The target is a leucine-rich repeat domain-containing protein from Eubacteriales: MQLEYDIRDDKTAVITRIPQPEAVIVLPSFVEGCPVTEIGTDVISLGKKSIAREIVLPETLIKISERAFTDLRYLKKLSLPAGLKEIADFGIFTCPDLTELYIPASVVTFGQCAFGYMYEHARAYKLNYFTLLCEKDSQAEKYAKEQKIVYRNI

The starting design is a 90-residue minibinder: GVSEEEREEALRELEELAEEGGADGEEQYEEVEAKLEILARGSNEEEARKGNFMYVAFRSEALRVFDETDDDEEQERLLREALRRILRSA

The two are predicted to dock like this:
Amino acid sequence: MQLEYDIRDDKTAVITRIPQPEAVIVLPSFVEGCPVTEIGTDVISLGKKSIAREIVLPETLIKISERAFTDLRYLKKLSLPAGLKEIADFGIFTCPDLTELYIPASVVTFGQCAFGYMYEHARAYKLNYFTLLCEKDSQAEKYAKEQKIVYRNI
Amino acid sequence: GVSEEEREEALRELEELAEEGGADGEEQYEEVEAKLEILARGSNEEEARKGNFMYVAFRSEALRVFDETDDDEEQERLLREALRRILRSA
């Protein structure tokens, strides 16, 4: 699978584009010896509908940037790594088949409609039949309580 | 981010695209997307937040439009209407 990426001055990598997403996307932890720490803005181009059903993010990942995973109509599973710290605005948005998501306690920053929402008719709505899986007292739990997102502790 | 002048020009261009449109659906989508990307970068955090929503909203609308019809003129019309709804809601 082809990946586009940038290497930053601090020798970390950002995945900037996945031009032909496969049904199962397993992203590497390193590119050119540099740890992948960020999934960039608009990483999946929507010139055609994505067939992705499962995405496995690398264990090195720190941030999911704005609009990274949007309109992935077939996405059923998204594996977030234990070191993830941030999901930005609309980071996981309009993924109607993603009815369950585990967010590790390491995620402490959530943007606007970071997960559990979809677009319909000029508004963002909470997904029907969505359940967040999270640790008790995590920031994900706090976010779900504030947003009135259905959640279950694990 | 972008300057306030850049943001205002992009918004003005979006209003023109909502009224006059492009030549076909693909051109309308590309022109609108380019201006929404400017709004999504924003001149401050509040404007960037609004721009980010408008961007994902239009992307979702475009996917539905392209799925519903292959007619270039109908695509352009539906995208123009979607843009109007998004701008009014902002």
């Amino acid at each position: 699978m082809q990946l586009e990426y940038d290497i930053r001055d601090d020798k970390t990598a950002v995945i900037t584009r996945i031009p032909q997403p496969e049904a199962v996307i397993v992203l590497p932890s390193f590119v050119e010896g540099c740890p992948v720490t960020e999934i960039g803005t608009d990483v999946i181009s929507l010139g055609k509908k994505s067939i992705a059903r499962e995405i496995v993010l690398p264990e090195t990942l720190i941030k999911i940037s704005e609009r990274a995973f949007t309109d992935l109509r077939y996405l059923k599973k998204l594996s977030l790594p234990a070191g993830l710290k941030e999901i930005a605005d609309f980071g996981i948005f309009t993924c109607p088949d993603l009815t369950e998501l585990y967010i590790p306690a390491s995620v402490v920053t959530f943007g606007q409609c970071a997960f559990g929402y979809m677009y319909e008719h000029a508004r963002a709505y909470k997904l029907n039949y969505f359940t967040l899986l999270c640790e008790k007292d995590s920031q994900a739990e706090k976010y779900a309580k504030e947003q009135k997102i259905v959640y279950r502790n694990i | 981010g972008v300057s306030e002048e850049e943001r205002e020009e992009a918004l003005r261009e979006l209003e023109e695209l909502a009224e006059e449109g492009g030549a076909d659906g693909e051109e309308q989508y590309e022109e609108v997307e380019a201006k929404l990307e400017i709004l999504a970068r924003g001149s401050n955090e509040e404007e960037a937040r609004k721009g980010n929503f408008m961007y994902v909203a239009f992307r979702s609308e475009a996917l539905r439009v392209f799925d519903e019809t292959d007619d270039d003129e109908e695509q352009e019309r539906l995208l123009r209407e979607a843009l109007r709804r998004i701008l009014r809601s902002a």

The site combines an aromatic patch on the target (F90, F93, Y119) with charged neighbours (D42, K49, R67, D71) and a loop bearing L46. The binder lays its third helix across this surface. All structures and effects described here come from computational prediction of the interface, not from measurement. Each step changes the parent, meaning the best design so far, which is initially the starting design.

Step 1. With N52P/A57S in place, the target is predicted to be engaged far worse than by the parent. The binder's N52 hydrogen-bonds to target R67 and rests on F90, while its A57 lies against target Y119. The variant has no reliable placement. Proline cannot make that hydrogen bond and may distort the helix, though serine could share the blame.

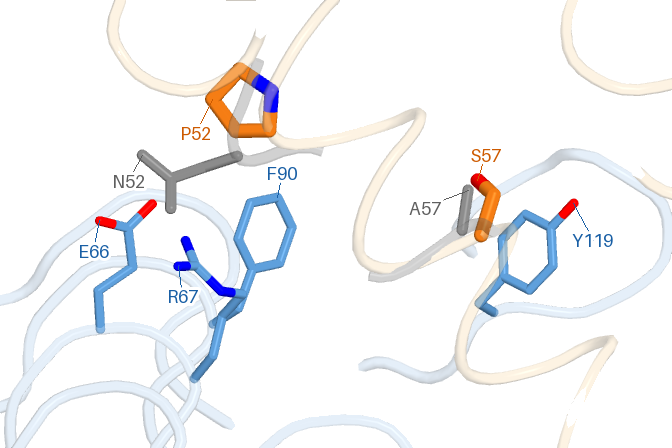
N52P/A57S near target R67, F90 and Y119, with old side chains gray, new ones orange and target residues blue. Here and below, any dashes link polar atoms that lie close in one sampled model; the description keeps to bonds found in a majority of the models.

Step 2. If A40Y/R59E goes ahead, the parent is expected to remain much the better binder. The binder's A40 only grazes target R67, but its R59 forms a salt bridge with target D42, hydrogen-bonds to T70 and leans on L46. No convincing complex emerges. Glutamate plausibly turns attraction to D42 into repulsion, and tyrosine may add crowding.

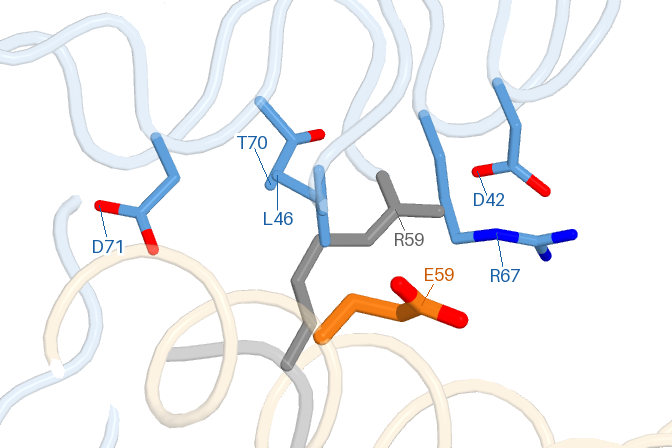
R59E among target D42, L46, R67, T70 and D71.

Step 3. The predicted binding outcome for L63S/S89A, relative to the parent, is a gain. Serine 63 keeps the leucine's contact with target D71 but gives up L46, while position 89 skims target A122 before and after. The binder's R64 gains a hydrogen bond to the backbone of target Y119, and its R59 loses the one to T70. A small polar residue may suit the edge of D71, but the changes are not tested separately. This variant becomes the parent.

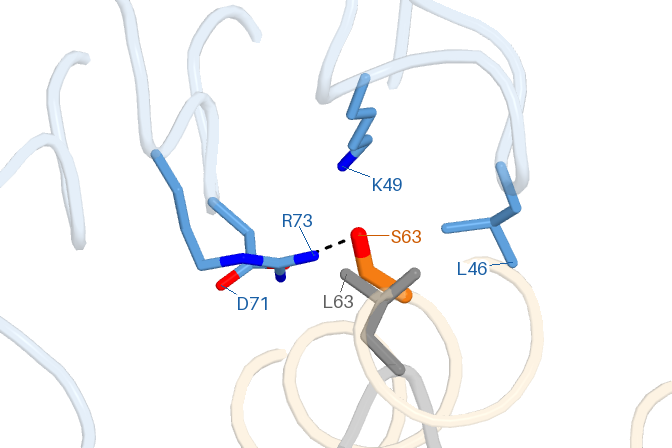
L63S beside target L46, K49, D71 and R73.

Step 4. So, Y55K/V56L versus the new parent: the variant is modelled to bind more weakly. Lysine 55 trades the tyrosine's packing on target R67 for a like-charge approach. Leucine 56 keeps the valine's contacts with target R67, F90 and F93 and also reaches T70. Either charge or bulk could be the cost, and the parent stays.

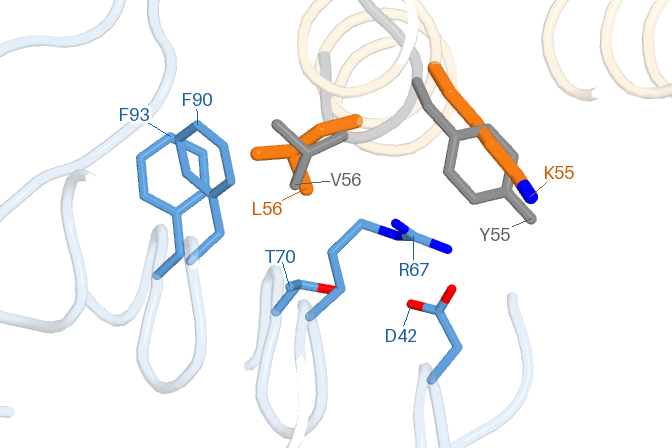
Y55K/V56L facing target D42, R67, T70, F90 and F93.

Step 5. The prediction is that R64K/I86V diminishes binding. Lysine 64 preserves the salt bridge with target E120 but loses the arginine's hydrogen bond to the Y119 backbone. Valine 86 loses the isoleucine's faint contact with target Y119 and A122. Arginine's branched tip can serve several partners at once, which may be what the variant misses.

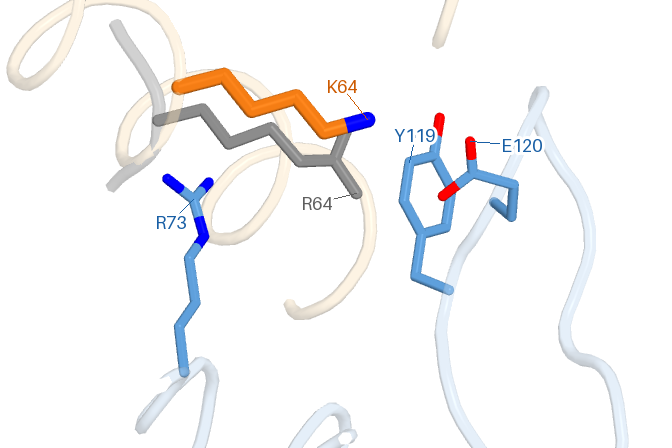
R64K near target R73, Y119 and E120.

Step 6. The binder bearing Y29K/Y55I is predicted to engage the target far less tightly than the parent does. Its Y29, on the second helix, covers target L46, whereas lysine makes no lasting contact. Isoleucine 55 still packs against target R67, but the binder's S63 leaves D71. Losing the aromatic contact with L46 may matter, although the contacts hardly explain so large a drop.

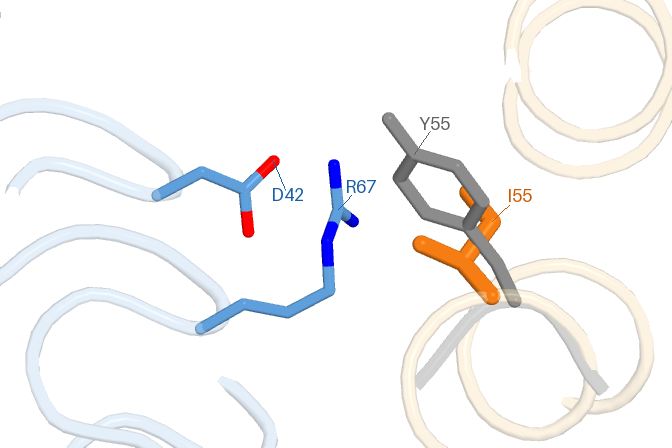
Y55I with target D42 and R67.

Step 7. With A62Q/I86L in place, modelled engagement is worse than the parent's. Alanine 62 just brushes target L46, whereas glutamine packs against it and hydrogen-bonds to the backbone of target G47. However, the binder's Y29 loses L46, and leucine 86 retains only a faint touch on target Y119. The new contacts may come at the expense of better ones.

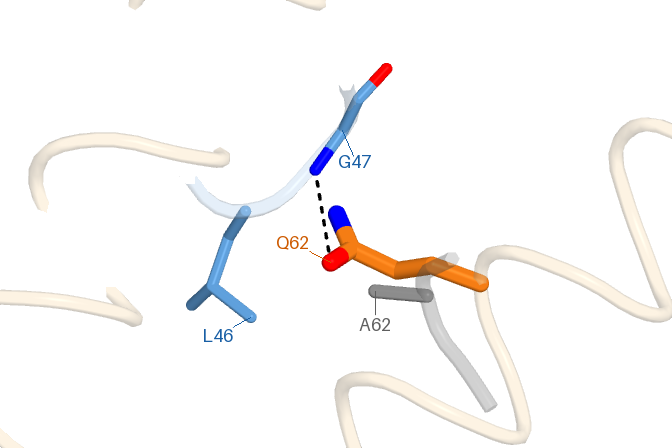
A62Q beside target L46 and G47.

Step 8. If F53E/A89S goes ahead, the parent should, by prediction, be the better binder by a wide margin. The binder's F53 nestles among target F90, Y119, A122, R123 and A124, while its A89 is peripheral. The variant cannot be placed with confidence. Putting a carboxylate into this largely nonpolar pocket is the likelier problem.

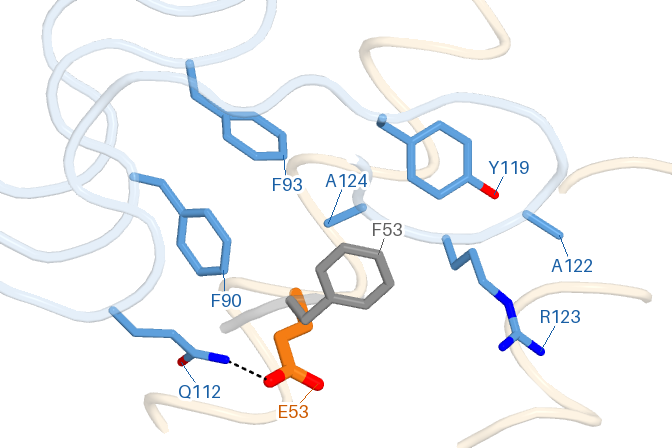
F53E amid target F90, F93, Y119 and A122 to A124.

Step 9. For F53E/V56L, the computed outcome against the parent is a large loss. Both binder positions normally contact target F90, and no dependable pose remains. Removing the ring while enlarging its neighbour probably spoils the fit to the aromatic patch.

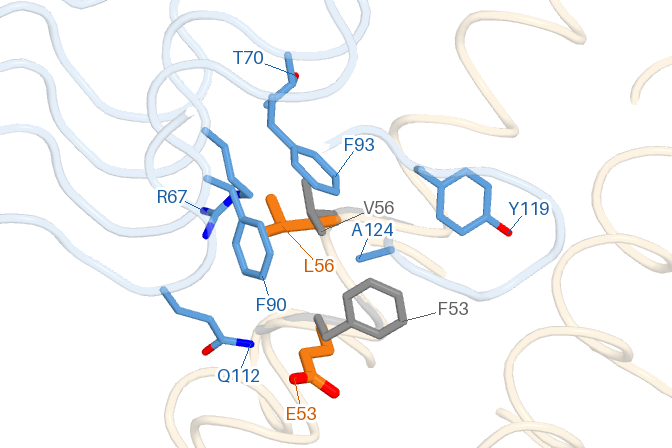
F53E/V56L laid onto the parent's pose, near target R67, F90, F93 and Y119.

Step 10. Set F53R/R64I against the parent, and the variant is predicted to bind far more weakly. The pocket again loses its phenylalanine, and isoleucine cannot reproduce the polar bonds from binder R64 to target Y119 and E120. The placement is uncertain. Neither charge seems welcome at 53, though each attempt includes a second change.

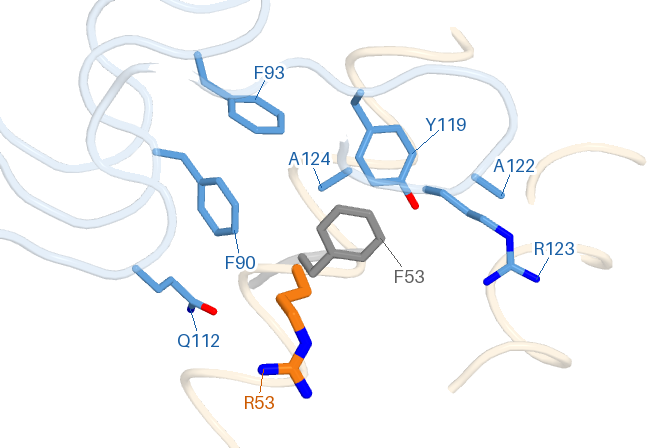
F53R amid target F90, F93, Y119 and A122 to A124.

Step 11. Modelling estimates that N52W/D67Y sharply reduces binding. In the parent, binder N52 hydrogen-bonds to target R67, and binder D67 forms a salt bridge with target R73. The variant yields no trustworthy complex. Large rings may be poor substitutes for compact polar groups facing these arginines.

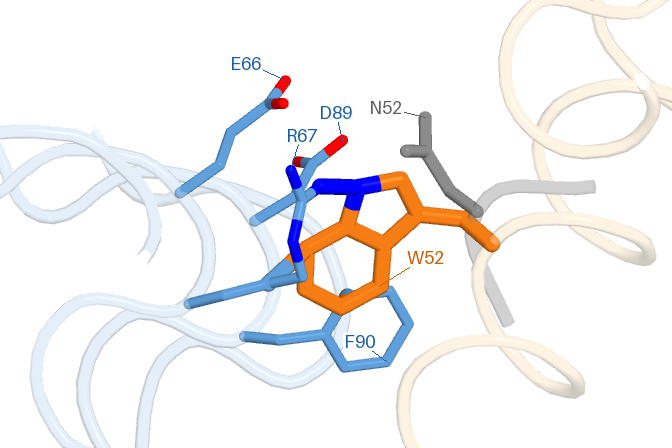
N52W near target E66, R67, D89 and F90.

Step 12. The binder bearing V56L/S63R is expected to hold the target much less tightly than the parent does. Its V56 sits against target R67, F90 and F93, and its S63 against D71. Arginine might seem a natural partner for that aspartate, yet no clear binding mode appears. Both changes add bulk, which suggests crowding.

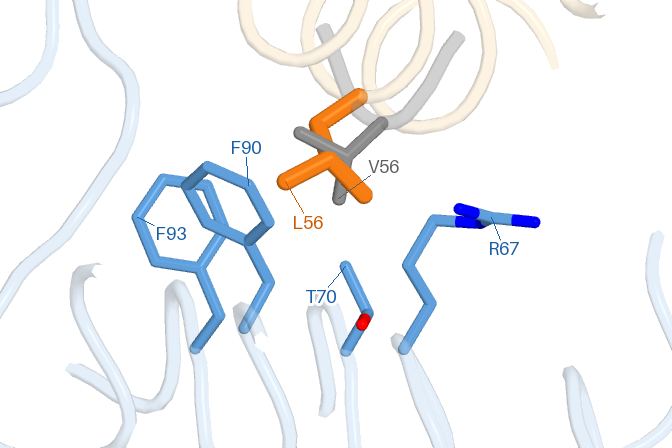
V56L facing target R67, T70, F90 and F93.

Step 13. With V56W/S63R in place, predicted engagement falls far below the parent's. Tryptophan offers a ring to the target's phenylalanines but needs much more room than valine, and again the pose is unresolved. Since S63R is present here too, its cost cannot be separated from that of enlarging position 56.

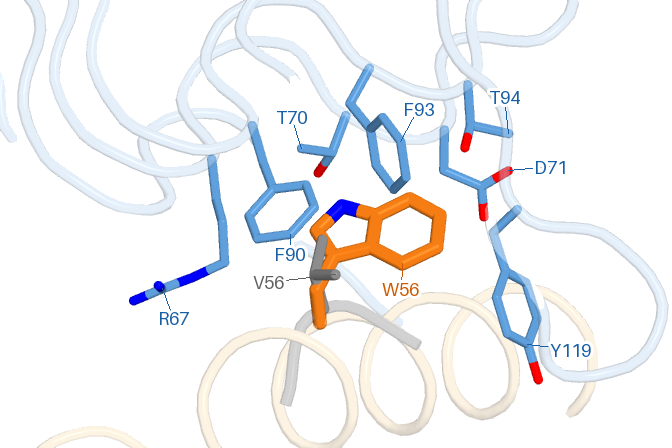
V56W among target R67, T70, D71, F90, F93, T94 and Y119.

Step 14. If Y55K/V56A goes ahead, the parent is predicted to be outperformed. Alanine 56 keeps the valine's contacts with target R67, F90 and F93, and lysine 55 packs along R67 despite their like charges. The binder's R59 gains hydrogen bonds to the backbone of target D42 and I44, and its R64 gains a salt bridge with D71.

This variant differs from that of step 4 only at 56, so alanine is favored over leucine there, perhaps because it lets the helix settle closer. Whether lysine 55 itself helps is unknown. The variant becomes the parent.

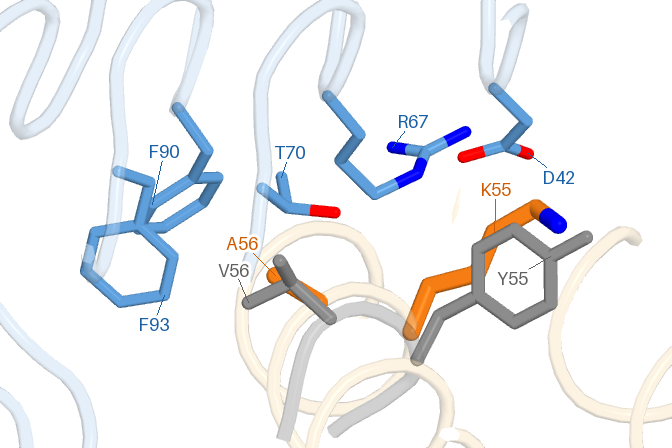
Y55K/V56A facing target D42, R67, T70, F90 and F93.

Step 15. The expected binding outcome for R59E/R64D, compared with this parent, is a loss. Glutamate 59 gives up target D42, I44 and R67, contacting S45 and L46 instead and hydrogen-bonding to the L46 backbone. Aspartate 64 exchanges target D71, E120 and Y119 for salt bridges with K48 and R73. The acids find partners, but these apparently do not replace the arginines' networks.

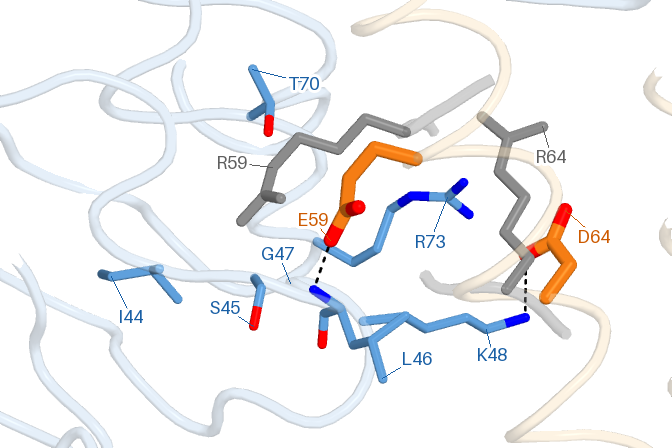
R59E/R64D near target I44 to K48, T70 and R73.

Step 16. So, R49E/E61A versus the parent: the variant binds far more weakly in the prediction. The binder's R49 packs against target Q112, with a backbone hydrogen bond between them, and its E61 both touches and hydrogen-bonds to target Y119. No credible pose is found. Alanine cannot make that bond to Y119, and glutamate may pack poorly on Q112, so either could be responsible.

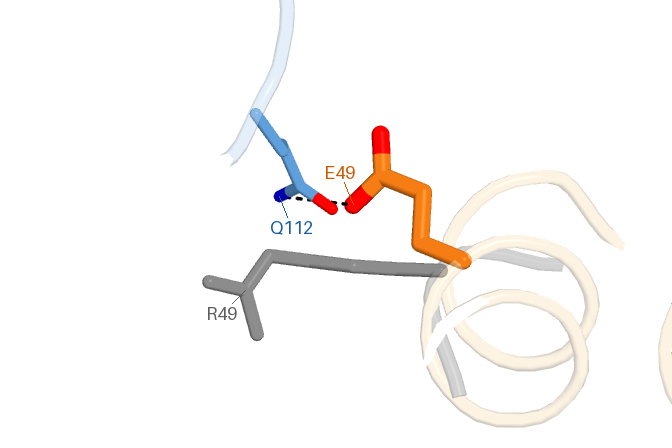
R49E beside target Q112.

The best design is the one from step 14, carrying Y55K/V56A/L63S/S89A. It is predicted to bind far better than the start, with a confidently modelled interface.

Its sequence is: GVSEEEREEALRELEELAEEGGADGEEQYEEVEAKLEILARGSNEEEARKGNFMKAAFRSEASRVFDETDDDEEQERLLREALRRILRAA

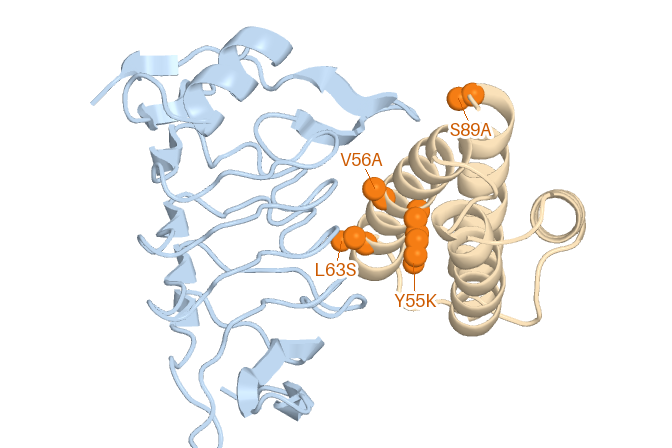
The final complex, with the target pale blue, the binder pale orange and side chains that differ from the start as orange spheres.

The predictions favor a helix that pairs a close nonpolar fit with polar anchors. Keep phenylalanine at binder position 53, in the pocket around target F90 and Y119, and a small residue at 56, where alanine beats leucine. Keep arginine at 59 for target D42 and the nearby backbone, and at 64 for D71, E120 and the Y119 backbone. With less certainty, since the changes come in pairs, they also favor binder Y29 on L46, R49 on Q112, E61 on Y119, serine at 63 beside D71 and asparagine at 52.

They disfavor charge at 53, bulk at 56 or 63, proline or tryptophan at 52, and acids in place of the anchoring arginines. Judge a new contact by what it displaces, because several variants gain contacts and still lose predicted binding.